The starting design was a 113-residue nanobody modelled against a bacterial MazG nucleotide pyrophosphohydrolase domain-containing protein, where it sat across two helical stretches and the short loop between them. Every structure and binding outcome described here was computed, and none was measured. Residues are numbered sequentially along each chain, without an antibody numbering scheme.

Target sequence: MTDDALRQAADTMRTVRERCAWTRTIDHRDLVPYLVEESAEVIDAVESGTRADLREELGDLLWQVLFHAEIAAGDPDDPFDIDDVARGLTEKMVRRHPHVFADAVASTPE

Starting nanobody: QVQLQESGGGLVQAGGSLRLSCAASGNISDRIVLGWYRQAPGKEREFVAAINISGNPAYADSVKGRFTISRDNAKNTVYLQMNSLKPEDTAVYYCASLLKGYWGQGTQVTVSS

Predicted structure:
Amino acid sequence: MTDDALRQAADTMRTVRERCAWTRTIDHRDLVPYLVEESAEVIDAVESGTRADLREELGDLLWQVLFHAEIAAGDPDDPFDIDDVARGLTEKMVRRHPHVFADAVASTPE
Amino acid sequence: QVQLQESGGGLVQAGGSLRLSCAASGNISDRIVLGWYRQAPGKEREFVAAINISGNPAYADSVKGRFTISRDNAKNTVYLQMNSLKPEDTAVYYCASLLKGYWGQGTQVTVSS
């Protein structure tokens, strides 16, 4: 059985947002100062930390991406979720690397 | 580093009121969501109330209508007004920086029958 840790992290964040009332009070603007601080922590881990430090700080960044996506999934006007974010990233990366992905074929074969 | 200092706990009769205060210092990222958890003997710590920096509160179902959370951003202080107290509210109440997962040393609230 394959362990899908990325899906497990996304499911965990969704469950936390669903079951923990205070997480539902947080909006995108509230998270901005936390993102600034965490960016500095990743830089510190790269420049003077251990591999374990870097792994932990990358997890904290991932958590913020997941949190923003769950906030967006609850938007009544224009919702999107982590799957939409991940799909958009995948499509962009495939498009930008056509010779890496064999399916980068012209769309109008006549 | 956030420092969280609770005050206002004590002993009160059922039906009475108490007001808890928590002074929070540190970076703004530590004060985005402030609030309260509580832990009764032999039980797990449970959420009570939180308020974000914009003043939007959230409450556990067990305290809605009885407890009111507020904050004074100029003083970096969050308050929990606890009315209509019940023996079931007896617990150590911890001020928390909820987004960061930090909490203080706690203050005892005891509600007698």

The target's W22 was surrounded by binder residues V33, F47, A50, A58, L98 and L99, and was hydrogen-bonded to framework Y37. In CDR1, I28, S29 and I32 rested on target P33, and S29 hydrogen-bonded to target E37, which also had the like charge of binder D30 nearby. In CDR2, N52 hydrogen-bonded to the target's T25 backbone and D30. In CDR3, K100 lay against target Y34 and formed a salt bridge with E37.

The first mutant, S54R/A58G/Y59R/L98T, altered binder residues that grazed target D30 (S54) and A21 (Y59) or packed against W22 (A58 and L98). Its interaction with the target was predicted to suffer greatly, and no reliable pose emerged. Thinning the nonpolar cover around the tryptophan may have contributed, but the four changes could not be separated.

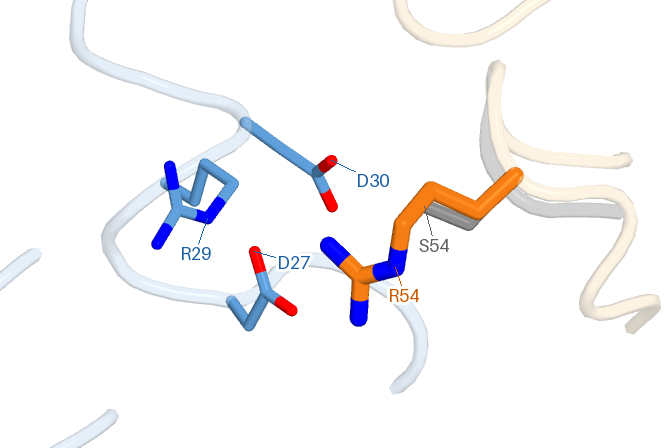
S54R overlaid on the earlier pose near target D27, R29 and D30, with the old side chain gray, the new one orange and target residues blue. The close-ups each come from a single predicted structure, whose polar contacts are dashed; the discussion ignores those that don't recur across predictions.

N52A/P57T/G101N replaced the asparagine bonded to target T25 and D30, a proline that brushed T25, and a glycine with no lasting contact. Judged against the starting design, it conferred improved predicted binding and became the running best. A52 packed on T25, while T57 and N101 remained peripheral. Binder S29 and I32 gained packing on target Y34, although other contacts went, including the Y37 hydrogen bond. The smaller residue at 52 may have let the loops settle differently.

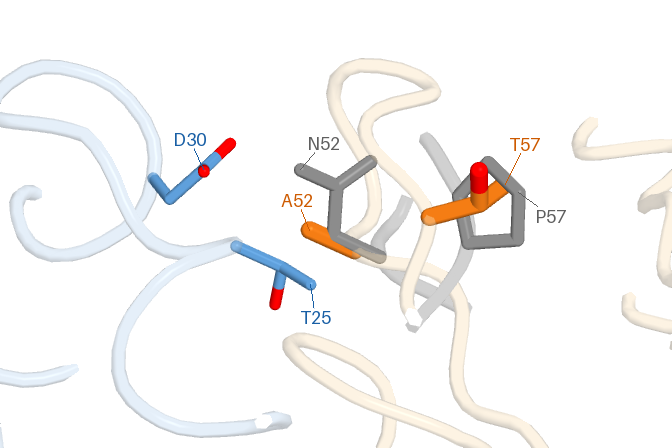
N52A and P57T beside target T25 and D30.

S29P/I53D/A58M/L98P changed the serine bonded to target E37 and the residues packed on target D30, A21 and W22, respectively. In the calculation it appeared to compromise binding severely, leaving no dependable pose. An aspartate at 53 could have been repelled by target D30, and proline at 29 could have strained CDR1.

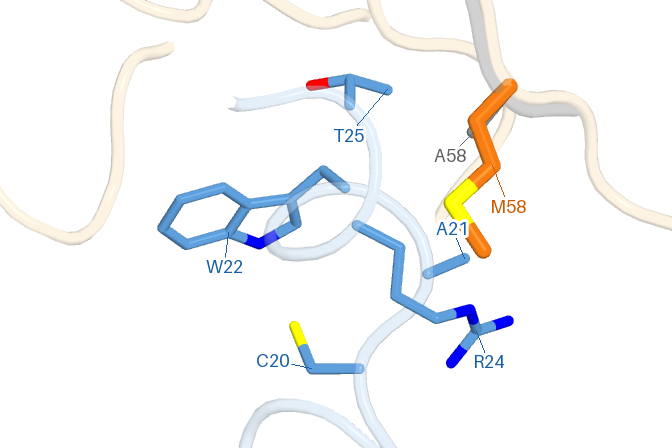
A58M overlaid on the earlier pose near target A21, W22, R24 and T25.

S29D/I32F/I53L/S54V again replaced the serine at target E37, along with I32, which lay on target D30 and Y34, and I53 and S54, which respectively packed on and hydrogen-bonded to that aspartate. The modelled interaction deteriorated sharply, and the nanobody could not be placed with confidence. Adding an acid near E37 while removing a hydroxyl near the target's D30 probably suited neither carboxylate.

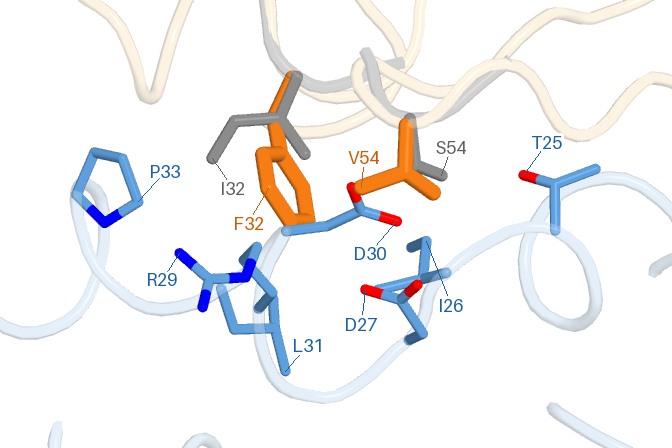
I32F and S54V overlaid on the earlier pose near target D27, D30 and P33.

S29A/R31L/G55L/L98P removed the hydroxyl bonded to target E37, altered two positions without persistent contacts, and replaced a leucine on W22. Compared with the running best, it gave better predicted binding, and all four changes were carried forward. A29 still packed on target Y34 and E37, P98 still met W22, and the new leucines made no lasting contact. Some packing by binder F47, I53 and L99 was lost, so the contacts did not explain the gain. L98P had also appeared in a much poorer mutant, a reminder that a combination's result does not apply to each of its parts.

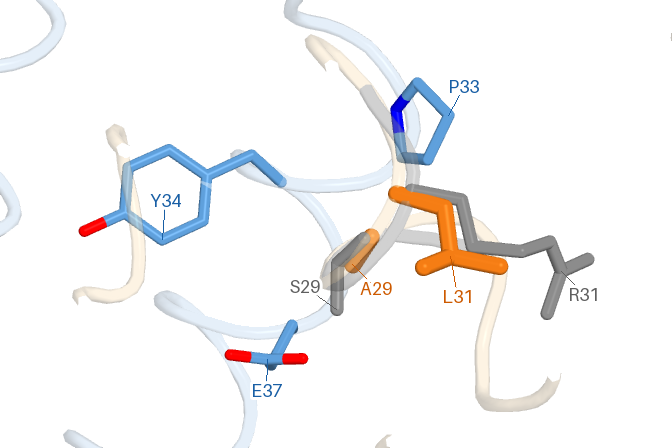
S29A and R31L with target P33, Y34 and E37.

V33A/L99D/K100R changed the valine on target W22 and I26, the leucine now lying among W22, Y34 and W63, and the lysine paired with E37. The calculation pointed to a heavy loss of binding and produced no trustworthy pose. Arginine preserved the positive charge, so the likelier costs were a carboxylate among aromatic rings and reduced packing at 33.

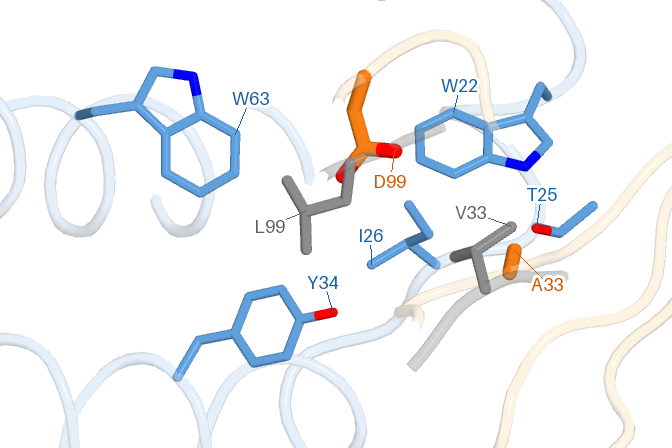
V33A and L99D among target W22, I26, Y34 and W63.

I32L/N56Y/L99F involved the isoleucine on target D30 and Y34, an asparagine hydrogen-bonded to the T25 backbone, and the same leucine in the aromatic cluster. The predicted interaction suffered badly, with no settled binding position. Phenylalanine kept position 99 nonpolar but may have been too bulky, and tyrosine was unlikely to reproduce the short reach of the asparagine amide.

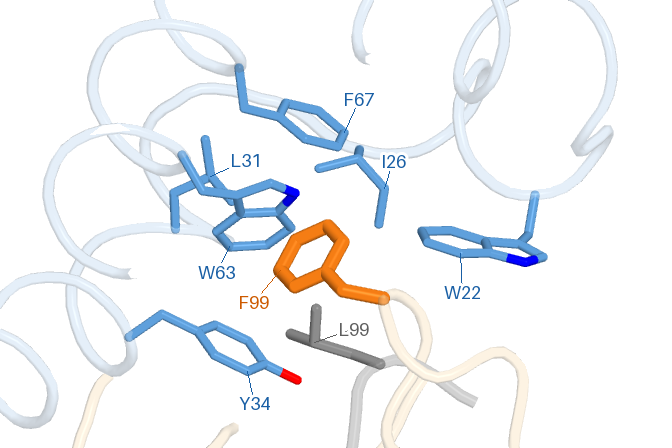
L99F among target W22, Y34, W63 and F67.

I32M/V33G/I53V/L99G altered the residues packed on target Y34 (I32 and L99) and W22 (V33 and L99), plus I53, now only skimming target D30. Relative to the running best, computed binding was greatly diminished and the pose uncertain. The glycines would have stripped away much of the surface covering W22 and loosened the backbone.

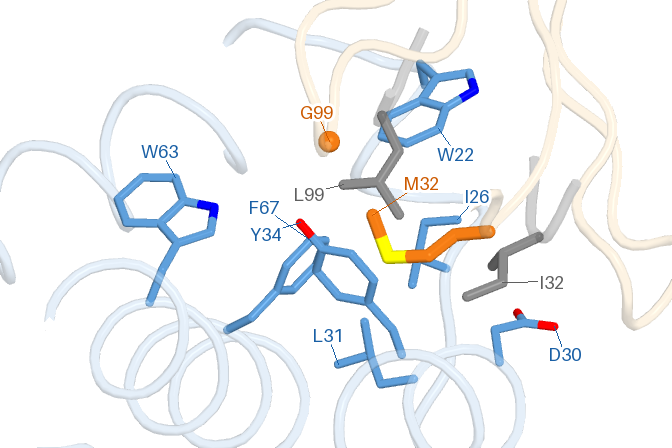
I32M and L99G near target W22, D30, Y34 and W63.

A50Q/A58W/L99I enlarged the alanines on target W22 and A21 and exchanged the leucine among the aromatics for its isomer. In the model, binding appeared much weaker, and no convincing complex formed. Glutamine may have crowded W22, while isoleucine, which branches closer to the backbone, would have filled the leucine's space differently.

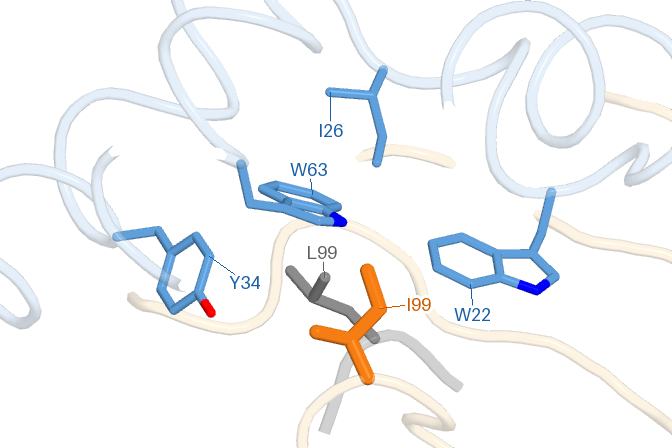
L99I overlaid on the earlier pose among target W22, I26, Y34 and W63.

D30A/I32Y/L99F removed the binder's acid near target E37 and put rings in place of both aliphatic residues on Y34. The interaction was predicted to suffer heavily, and the pose was unresolved. Any relief of charge repulsion was perhaps outweighed by crowding around the target's tyrosine.

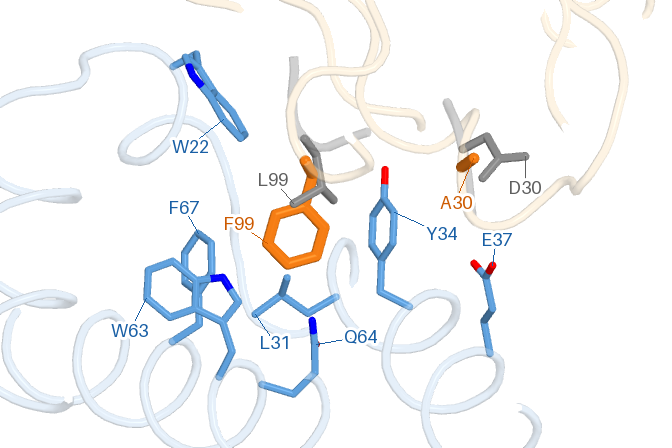
L99F and binder D30A near target W22, Y34, E37 and W63.

I32V/I53L/S54E/N56W changed two isoleucines bordering target D30 and the residues hydrogen-bonded to it and to T25. Against the running best, it conferred far poorer predicted binding, without a credible pose. Glutamate at 54 would have faced target D27 and D30 with a like charge, and tryptophan would have displaced the amide at 56.

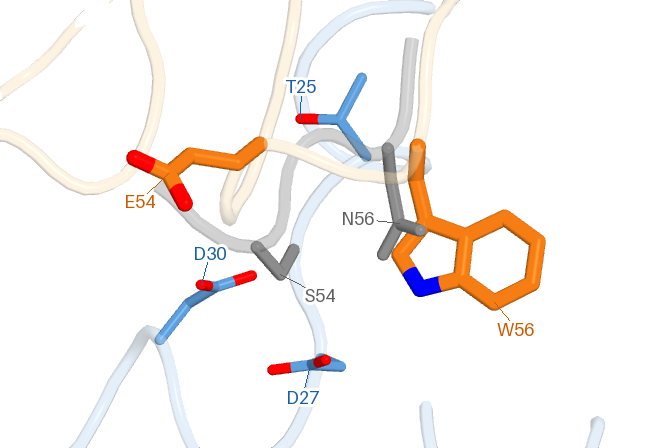
N56W and S54E overlaid on the earlier pose near target T25, D27 and D30.

I32V/S54I/L99W shortened the isoleucine on target D30 and Y34, replaced the serine bonded to that aspartate, and enlarged the leucine touching W22, Y34 and W63. The calculation indicated a steep fall in binding and gave no secure placement. Isoleucine had no hydroxyl to offer the carboxylate, and an indole may have overfilled the aromatic cluster.

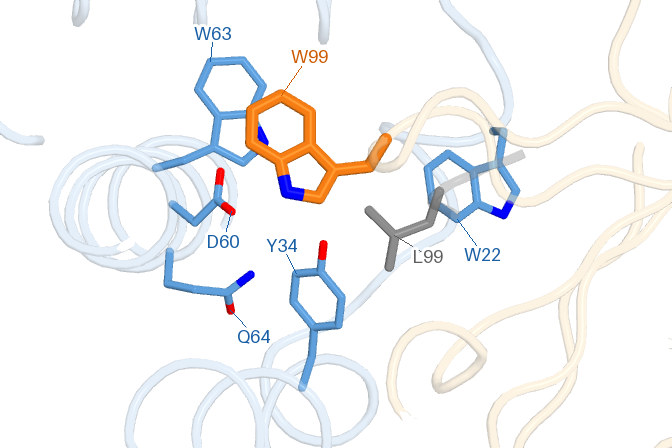
L99W among target W22, Y34, W63 and Q64.

I32Q/S54F/A58S changed both I32 and S54 at target D30, together with the alanine on A21. The modelled interaction was much worse, and its geometry remained in doubt. Although L99 was intact, the mutant made a packing residue polar and a hydrogen-bonding residue nonpolar, plausibly mismatching both sites.

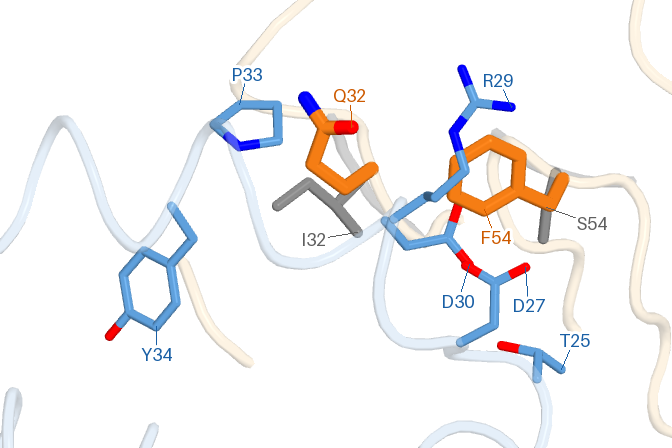
I32Q and S54F overlaid on the earlier pose near target D27, D30, P33 and Y34.

I28V/S54T/N56D made conservative substitutions at the contacts with target P33, D30 and T25. Measured by the same calculation as the running best, its predicted binding was far lower, with no reliable pose. Aspartate lacks the amide donor that a backbone carbonyl needs and would have added charge near target D27. Threonine kept the hydroxyl, though its methyl group may have hindered the fit.

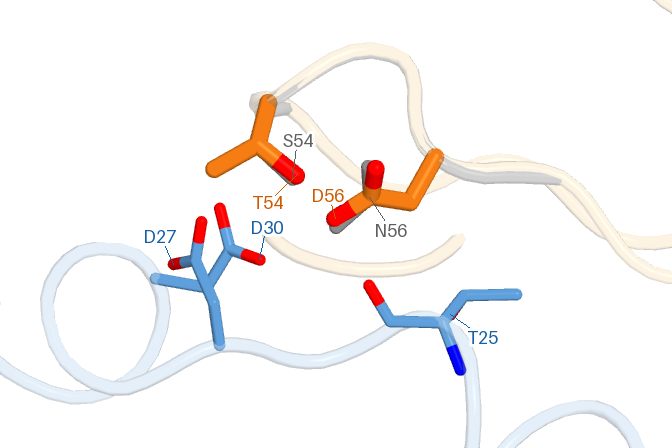
N56D and S54T overlaid on the earlier pose near target T25, D27 and D30.

V33Y/P98I/L99I replaced three binder residues that all packed on target W22. In the calculation it appeared to undermine binding severely, and no dependable complex resulted. All three replacements could still offer nonpolar surface, suggesting that shape mattered here as well as hydrophobicity.

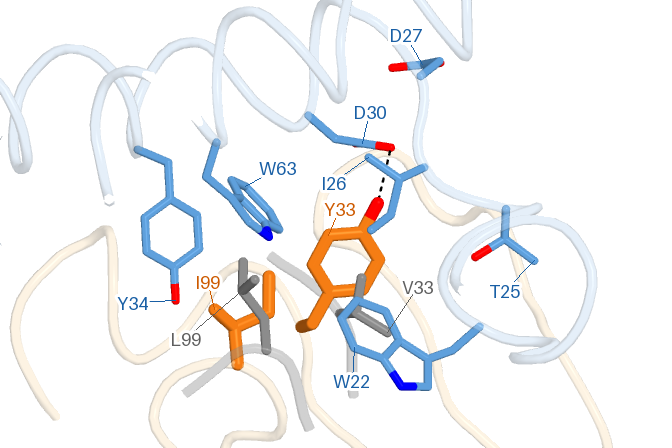
L99I and V33Y near target W22, I26, Y34 and W63.

A29K/V33L/N56H altered the alanine on target Y34 and E37, the valine on W22 and I26, and the asparagine at T25. The interaction was expected to suffer greatly, and the binder found no well-defined position. Lysine might have complemented E37, but any benefit could have been masked by extra bulk at 33 or altered hydrogen bonding at 56.

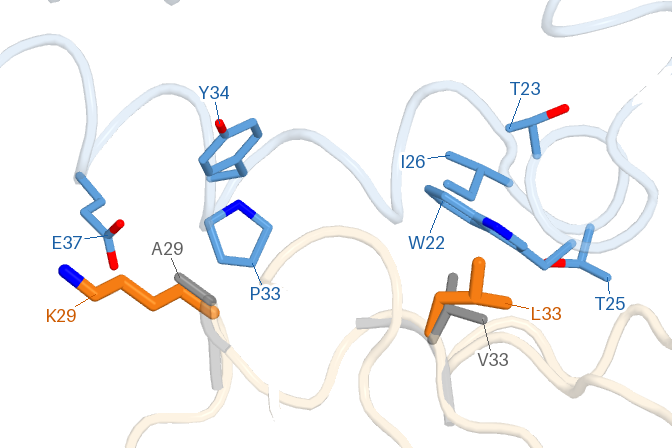
A29K and V33L overlaid on the earlier pose near target W22, I26, Y34 and E37.

I28T/D30I/S54A changed the isoleucine on target P33, the binder's acid near E37, and the serine whose side chain and backbone both bonded to target D30. Set against the running best, it conferred much diminished predicted binding, though here a pose could be read. T28 made no lasting contact, I30 packed on E37 while A29 ceased to, and A54 kept only the backbone hydrogen bond. Removing the charge repulsion apparently did not compensate for the lost hydroxyl and packing.

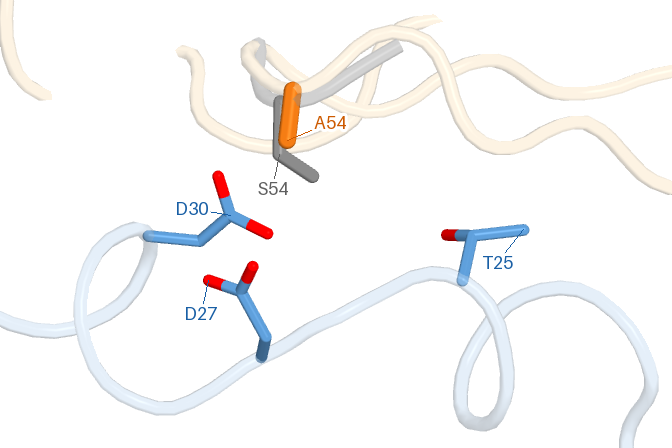
S54A beside target T25, D27 and D30.

D30G/N56F/P98G/L99Y replaced that same binder acid, the asparagine bonded to target T25, and both CDR3 residues on W22. The model indicated a large drop in binding and yielded no trustworthy pose. The glycines may have made the loops more flexible, while rings at 56 and 99 repeated substitutions of a kind that had accompanied earlier losses.

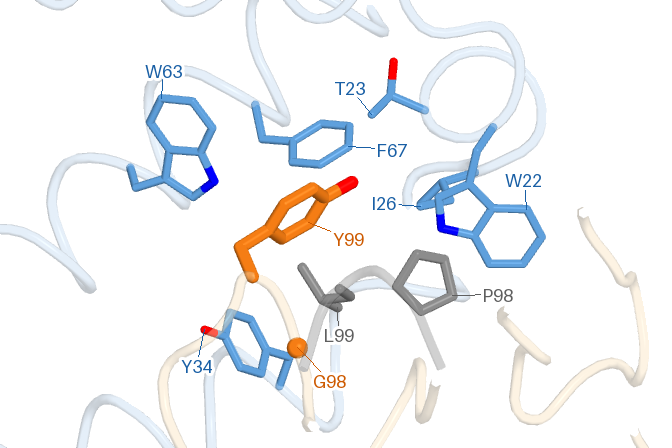
L99Y and P98G near target W22, I26, Y34 and W63.

A52S/I53L/A58Q changed the alanines packed on target T25 and A21 and the isoleucine that brushed target D30. The interaction was predicted to benefit, and this mutant became the running best. S52 kept the packing on T25 while hydrogen-bonding to its backbone and to target D30. Q58 extended across A21, R24 and T25, whereas L53 made only glancing contacts. Binder S54 and N56 also gained hydrogen bonds to target D27. Serine seemed to combine the compactness of alanine with the bonding of the original asparagine, although no change was tested alone.

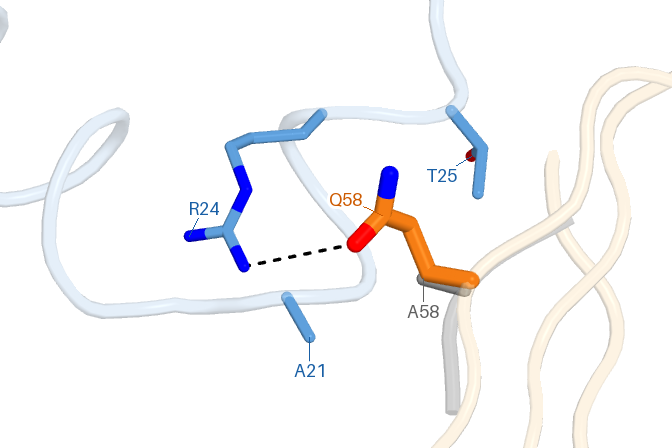
A58Q beside target A21, R24 and T25.

That mutant was the best design overall. It carried S29A/R31L/N52S/I53L/G55L/P57T/A58Q/L98P/G101N, had a confidently modelled interface, and was predicted to bind far better than the start.

Final nanobody: QVQLQESGGGLVQAGGSLRLSCAASGNIADLIVLGWYRQAPGKEREFVAAISLSLNTQYADSVKGRFTISRDNAKNTVYLQMNSLKPEDTAVYYCASPLKNYWGQGTQVTVSS

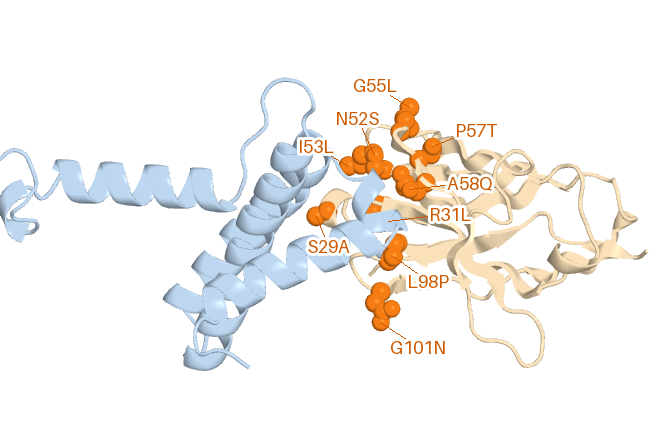
The final complex, with the target pale blue, the binder pale orange and side chains that differ from the start as orange spheres.

The predictions favored a close-fitting nonpolar surface against the target's aromatic residues. Binder L99 lay among W22, Y34 and W63, while V33, A50 and P98 covered W22, and I32 lay on Y34. Every mutant that altered position 32, 33 or 99 fared much worse, even with similar side chains, although each also carried other changes.

Along the target's T25, D27 and D30, the predictions favored compact, neutral hydrogen-bond donors: serines at binder positions 52 and 54 and asparagine at 56. Glutamine at 58 extended the packing from A21 to R24 and T25, and lysine at 100 supplied the counter-charge to E37. They argued against new acids facing the target's carboxylates, bulky rings at 32, 54, 56 or 99, and glycines or other truncations that uncover W22. The like charge between binder D30 and target E37 remained in the best design, and no combination that removed it improved predicted binding.